User: The target is bacterial mannose-6-phosphate isomerase: MKEKMKKSNFNEDIVKLAQKNDYFRRVLLTTELSQLVVMSIQPGEDIGEETHDGIDQILSIVSGAGAAMIEGVTSPVKAGSVVVVPAGTRHNFVNTGKEPLKLYTVYAPPDHKDDTVHRTKADALTDPNEQHEE

The starting nanobody, numbered sequentially along its chain, is: QVQLQESGGGLVQAGGSLRLSCAAAGRTSSILEIGWFRQAPGKEREFVGTMIWVNGSTYYADSVKGRFIISRDNAKNTVYLQMNSLKPEDTAVYYCAAKLLDSEDPKTWPYWGQGTQVTVSS

The two are predicted to dock like this:
């Protein structure tokens, strides 16, 4: 892999990076106060219901069709949609289409370990670094 | 274009269980989400829980979480509300509702059933 992203000088075409990404989750950049991640969600798959205490999440859809579930309110999302999930908000994102749902998301502050890659949702569910105390 | 019909309501003693059904007909391939609501006499309609059609992801109101379970019969266009550990405050008319994949307003439910009465006696 010749392109490890420089953490302090990241300036990239995020749409291209999200569309090329086939992994369930790939952390692109972690700073002290924020974290940029790309995701690819398979048809019928979801990210999983979560609440991030003390962490805001901004999620932008690049391609595909999906739904955002935010505290029991479900909205369709599509290319160009952005969803802001304030800290402490129960949320999930579901791929309701027939193609991979490609997106990028920003956590503030960081949620995942730097350089995290999950090839599949199953890998994310079994990653010891993602098994936090509730 | 989607028709919904609830069934399974009735009288049950506190602590008991009851399963409601919501049968969907019409353009069911267009359904994004099935929701359950209830309305007690003299009160506003209240959200109970919801399920995403394509993958079964659910969300429940805090007042019923852990007691009510929404499920779907994959062979039929039917969603169930399994109500366990029922309390007198669960007494209400229960409705199912549907949103479609092309919904423009996330808080609007365009399709409703006619409701089924659930009465929980103490």

Advisor: All structures and binding outcomes here are computational predictions, not measurements.

User: Before I put Leu32Pro on the order sheet, does it hurt binding?

Advisor: Yes, predicted binding suffers. Leu32, in the binder's CDR1, rests against target Thr74 and Pro76, and with proline the complex cannot be modelled confidently. Proline may shorten that reach or distort the loop.

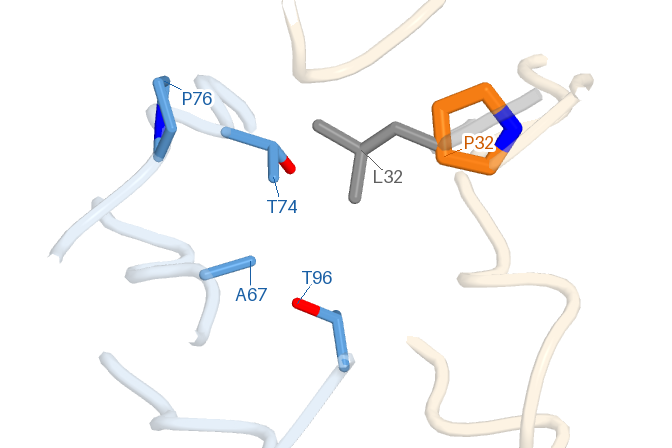
Leu32Pro beside target Ala67, Thr74, Pro76 and Thr96, with the old side chain gray, the new one orange and target residues blue. Each close-up shows one of several predicted models, with close polar atoms joined by dashes; some don't hold up in repeat predictions, and the text doesn't count them.

User: If Ser57Asn + Tyr59Phe were made, would binding suffer?

Advisor: Yes, it is expected to. In CDR2, Ser57 hydrogen-bonds to target Asp46, while Tyr59 hydrogen-bonds to target Glu71 and Arg90 and lies against both and Gly72. The variant has no reliable placement. Phenylalanine lacks the hydroxyl and asparagine is bulkier than serine, so either could be responsible.

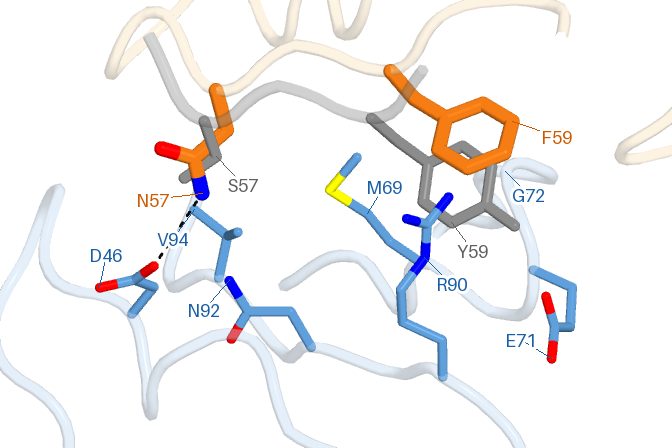
Ser57Asn + Tyr59Phe near target Asp46, Glu71, Gly72 and Arg90.

User: Is complex formation favoured or disfavoured by Val54Ala + Tyr59Asp?

Advisor: Disfavoured, in the prediction, with no convincing bound arrangement. Val54 in CDR2 touches target Thr96, which alanine may struggle to reach. Aspartate replaces the ring at 59 with a negative charge near target Glu71. The two effects cannot be separated.

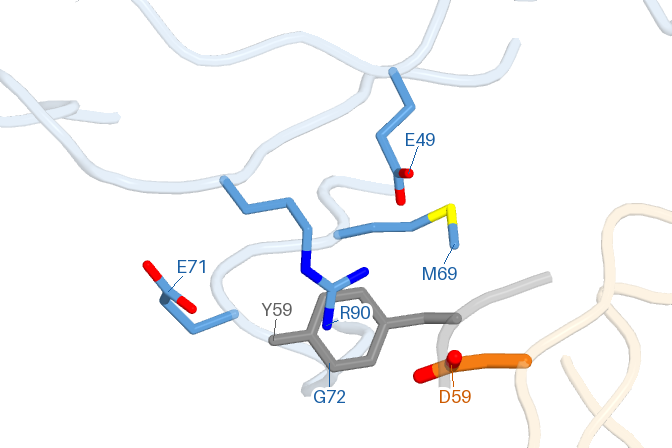
Tyr59Asp near target Glu49, Glu71 and Arg90.

User: Does Ser103Arg improve binding?

Advisor: No, it makes predicted binding worse. Ser103 in CDR3 only grazes target Pro76, yet the arginine variant finds no dependable fit. So faint a contact does little to explain the result.

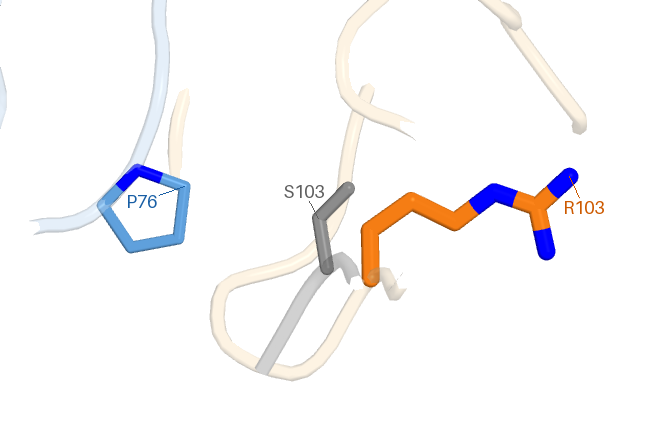
Ser103Arg beside target Pro76.

User: Would ordering Tyr59Asp + Pro106Ala cost me binding?

Advisor: Yes, computed binding suffers, and the binder's placement becomes uncertain. Pro106 in CDR3 sits against target Val73 and Ser75. This pair removes a ring from each of two contact patches, and either loss might matter.

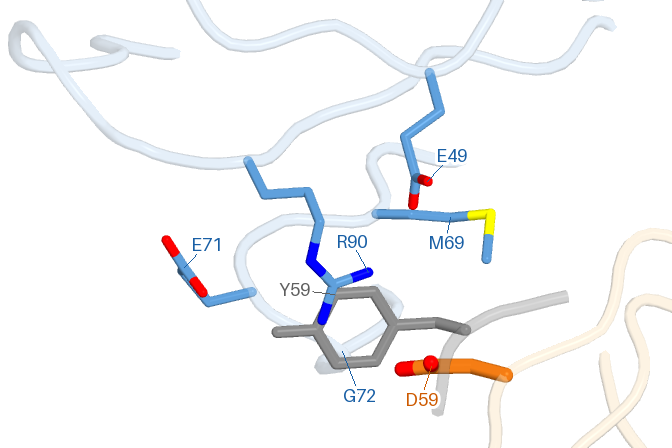
Tyr59Asp with target Met69, Glu71, Gly72 and Arg90.

User: If Tyr59Val were made alone, would binding suffer?

Advisor: Yes, the prediction is weaker binding, without a trustworthy model of the complex. This isolates position 59. Valine is hydrophobic, but probably too short to cover target Glu71, Gly72 and Arg90, and its side chain cannot hydrogen-bond.

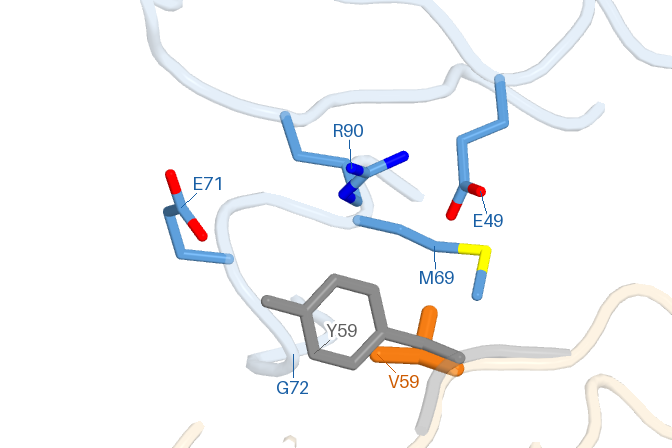
Tyr59Val near target Glu71, Gly72 and Arg90.

User: Is the complex favoured or disfavoured by Tyr59Glu?

Advisor: It is predicted to be disfavoured, and no clear binding arrangement emerges. Glutamate could in principle pair with target Arg90, but target Glu49 and Glu71 are also close. Together with valine, this suggests that neither hydrophobicity nor charge alone replaces tyrosine's broad, polar-tipped ring.

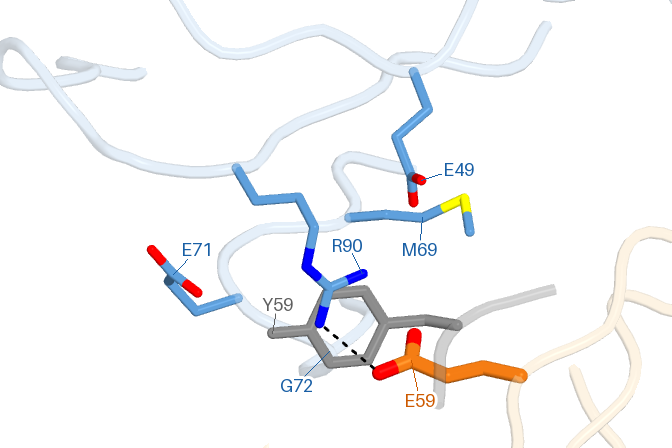
Tyr59Glu among target Glu49, Glu71 and Arg90.

User: Does Pro106Asn improve binding?

Advisor: No, modelled binding is worse, with no secure fit. Proline lays a nonpolar ring against target Val73 and Ser75, and a small polar amide may be a poor substitute for that surface.

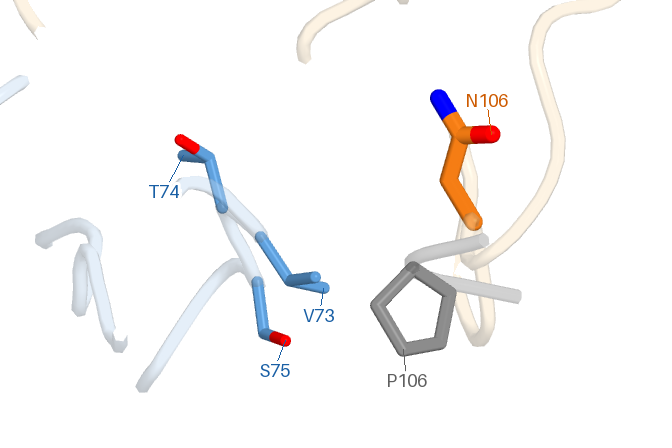
Pro106Asn laid onto the earlier design's pose, beside target Val73, Thr74 and Ser75.

User: Before I order Val54Ile + Pro106Ile, does it hurt binding?

Advisor: Yes, according to the prediction, which cannot place the binder with confidence. Both positions stay hydrophobic, so the trouble may be shape, either at 54 against target Thr96 or at 106 against target Val73 and Ser75.

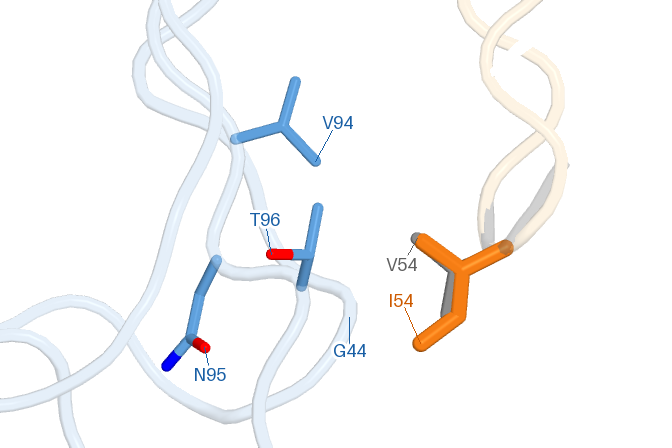
Val54Ile near target Gly44, Val94, Asn95 and Thr96.

User: If Ile52Tyr were made, would binding suffer?

Advisor: Yes, it is predicted to suffer. Ile52 in CDR2 nestles among target Met69, Thr74 and Val94, a largely nonpolar patch. Tyrosine gives no credible complex, plausibly because its long ring and hydroxyl crowd a space suited to isoleucine.

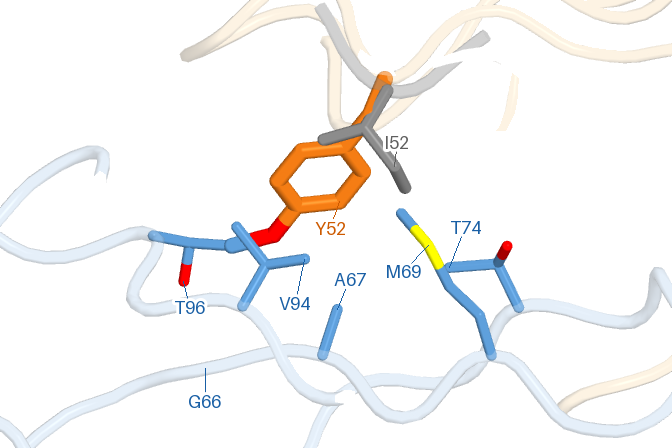
Ile52Tyr among target Met69, Thr74 and Val94.

User: Is complex formation favoured or disfavoured by Glu33Trp + Tyr59Ser?

Advisor: Disfavoured, as computed, with the binding arrangement unresolved. Glu33 in CDR1 touches and hydrogen-bonds to target Thr74. Tryptophan trades its carboxylate for bulk, while serine at 59 keeps a hydroxyl without the ring's reach. Neither can be blamed alone.

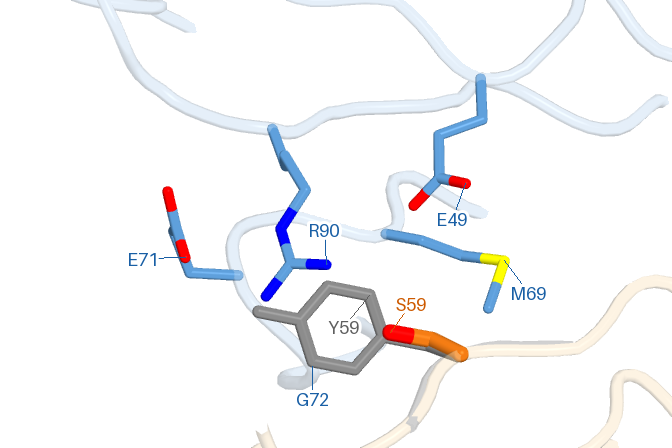
Tyr59Ser laid onto the earlier design's pose, near target Glu71, Gly72 and Arg90.

User: Does Glu33Asp improve binding?

Advisor: Yes, predicted binding improves, and this replaces the starting sequence as the best design so far. Aspartate keeps both the hydrogen bond and the packing with target Thr74. Binder framework residue Phe47 now meets target Gly72, while binder Ile52 loses touch with Thr74. The shorter acid may let the surfaces settle together differently, though the contacts do not establish why that helps.

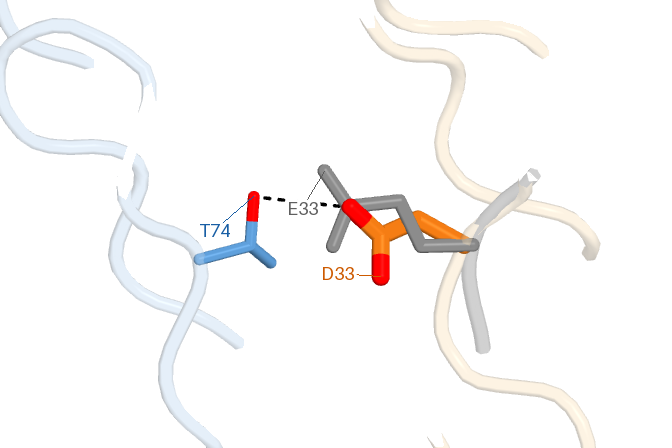
Glu33Asp beside target Thr74.

User: Would adding Pro106Tyr + Lys107Arg to that design hurt binding?

Advisor: No, it helps greatly in the prediction, and both join Asp33 in the best design so far. Proline contacted target Val73 and Ser75, whereas tyrosine lies on Ser75 and Pro76. Arg107 rests on Val73, which lysine only brushed. Aromatic rings often sit well against proline, and the pair covers more of this strand, but neither substitution earns the credit alone.

The binder's CDR2 contacts change too. Ile52 gains target Thr74 and Thr96, Ser57 swaps its hydrogen bond to target Asp46 for packing on Val94, and Asn55 lets go of target Gly44.

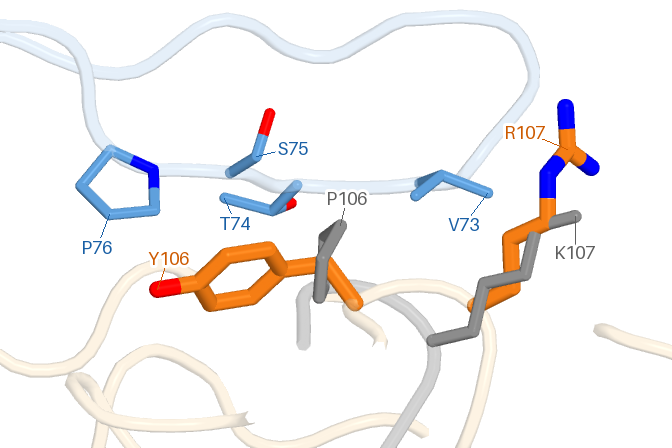
Pro106Tyr + Lys107Arg along target Val73, Thr74, Ser75 and Pro76.

User: If Leu100Gly + Ser103Asn were made next, would binding suffer?

Advisor: Yes, predicted binding falls far below the best design so far, with no reliable complex. Neither original CDR3 residue touches the target consistently, so contacts do not explain it. Glycine might loosen the loop that presents Tyr106 and Arg107, but that is conjecture.

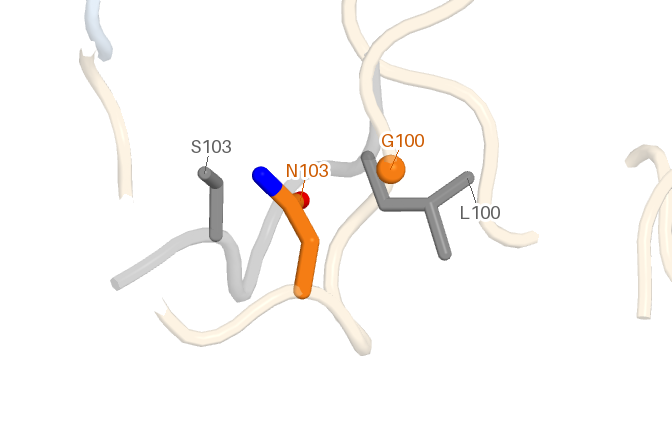
Leu100Gly + Ser103Asn laid onto the earlier design's pose, with no target residue close enough to be drawn.

User: Is the complex favoured or disfavoured by Leu32Met + Tyr106Ser?

Advisor: Strongly disfavoured, in the model. Leu32 touches only target Thr74 at this stage, and methionine adds Ala67, Ser75 and Pro76. Serine at 106 keeps target Ser75 but loses Pro76. CDR2 returns to target Gly44 and Asp46, giving up the packing gained in the Pro106Tyr + Lys107Arg step. Losing the ring is a plausible cause, though methionine may contribute despite its wider reach.

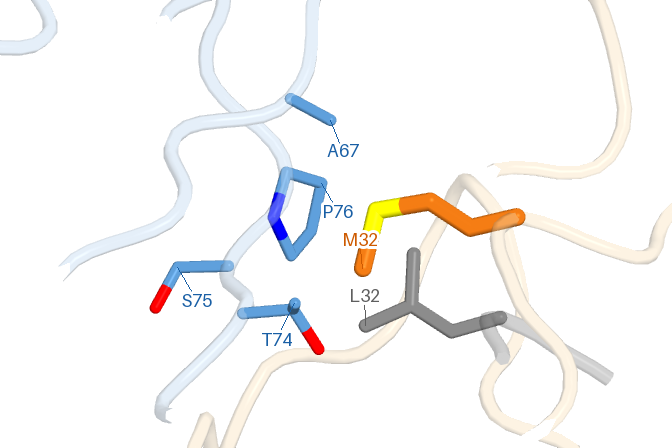
Leu32Met near target Ala67, Thr74, Ser75 and Pro76.

User: Does Ser57Gly + Tyr106Asp improve binding?

Advisor: No, expected binding is much worse, and the binder has no convincing placement. Glycine removes the side chain touching target Val94, and aspartate puts a small charged group where a ring covered target Ser75 and Pro76. Either could account for the drop.

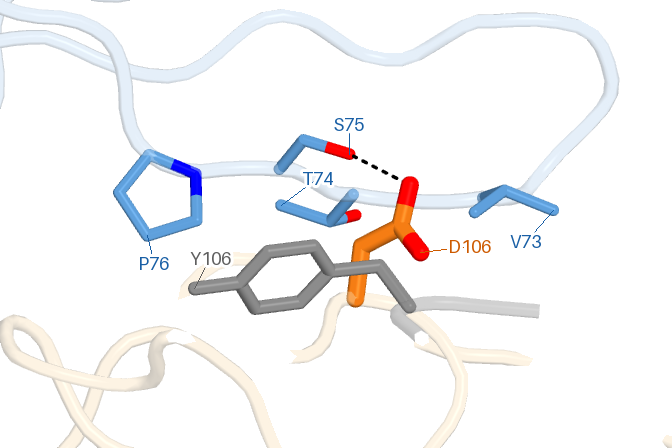
Tyr106Asp beside target Val73, Thr74, Ser75 and Pro76.

User: Which design comes out best overall?

Advisor: The one carrying Glu33Asp + Pro106Tyr + Lys107Arg. It is predicted to bind far better than the start, although its modelled interface is only moderately confident.

Its sequence is: QVQLQESGGGLVQAGGSLRLSCAAAGRTSSILDIGWFRQAPGKEREFVGTMIWVNGSTYYADSVKGRFIISRDNAKNTVYLQMNSLKPEDTAVYYCAAKLLDSEDYRTWPYWGQGTQVTVSS

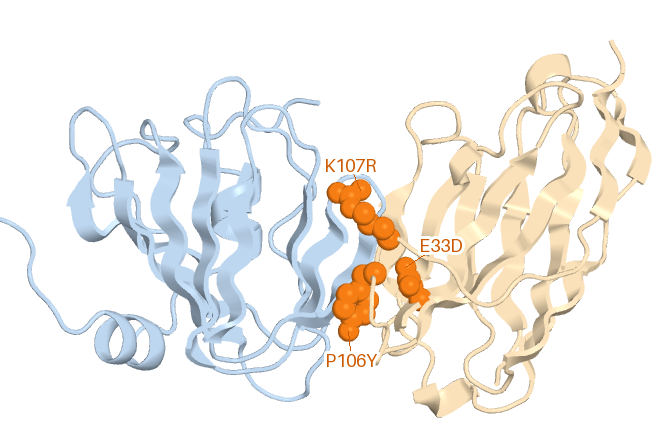
The whole final complex, with the target pale blue, the binder pale orange and side chains that differ from the start as orange spheres.

User: What does this target want from a binder?

Advisor: The predictions favor covering the target strand from Val73 to Pro76. At target Thr74, they favor a short acid at binder position 33, alongside Leu32 and a hydrogen bond from binder Lys99 to the backbone. Further along, they favor binder Tyr106 over Ser75 and Pro76, together with Arg107 on Val73.

The patch around target Met69, Val94 and Thr96 appears to suit compact side chains, supplied by binder Ile52, Val54 and Ser57. Binder Tyr59 spreads across target Glu49, Met69, Glu71, Gly72 and Arg90 and hydrogen-bonds to the Glu71 backbone, and every design replacing it fares worse. Nearby, the final model has salt bridges from binder Asp62 to target Arg90 and from binder Lys65 to target Glu49, although Lys65 also sits near the like-charged Arg90.

The predictions argue against proline at binder position 32, tyrosine at 52, arginine at 103 and small polar residues at 106, with asparagine the only such residue tried there alone. They also suggest caution with CDR3 positions 100 and 103, which seem able to affect binding with little or no direct contact.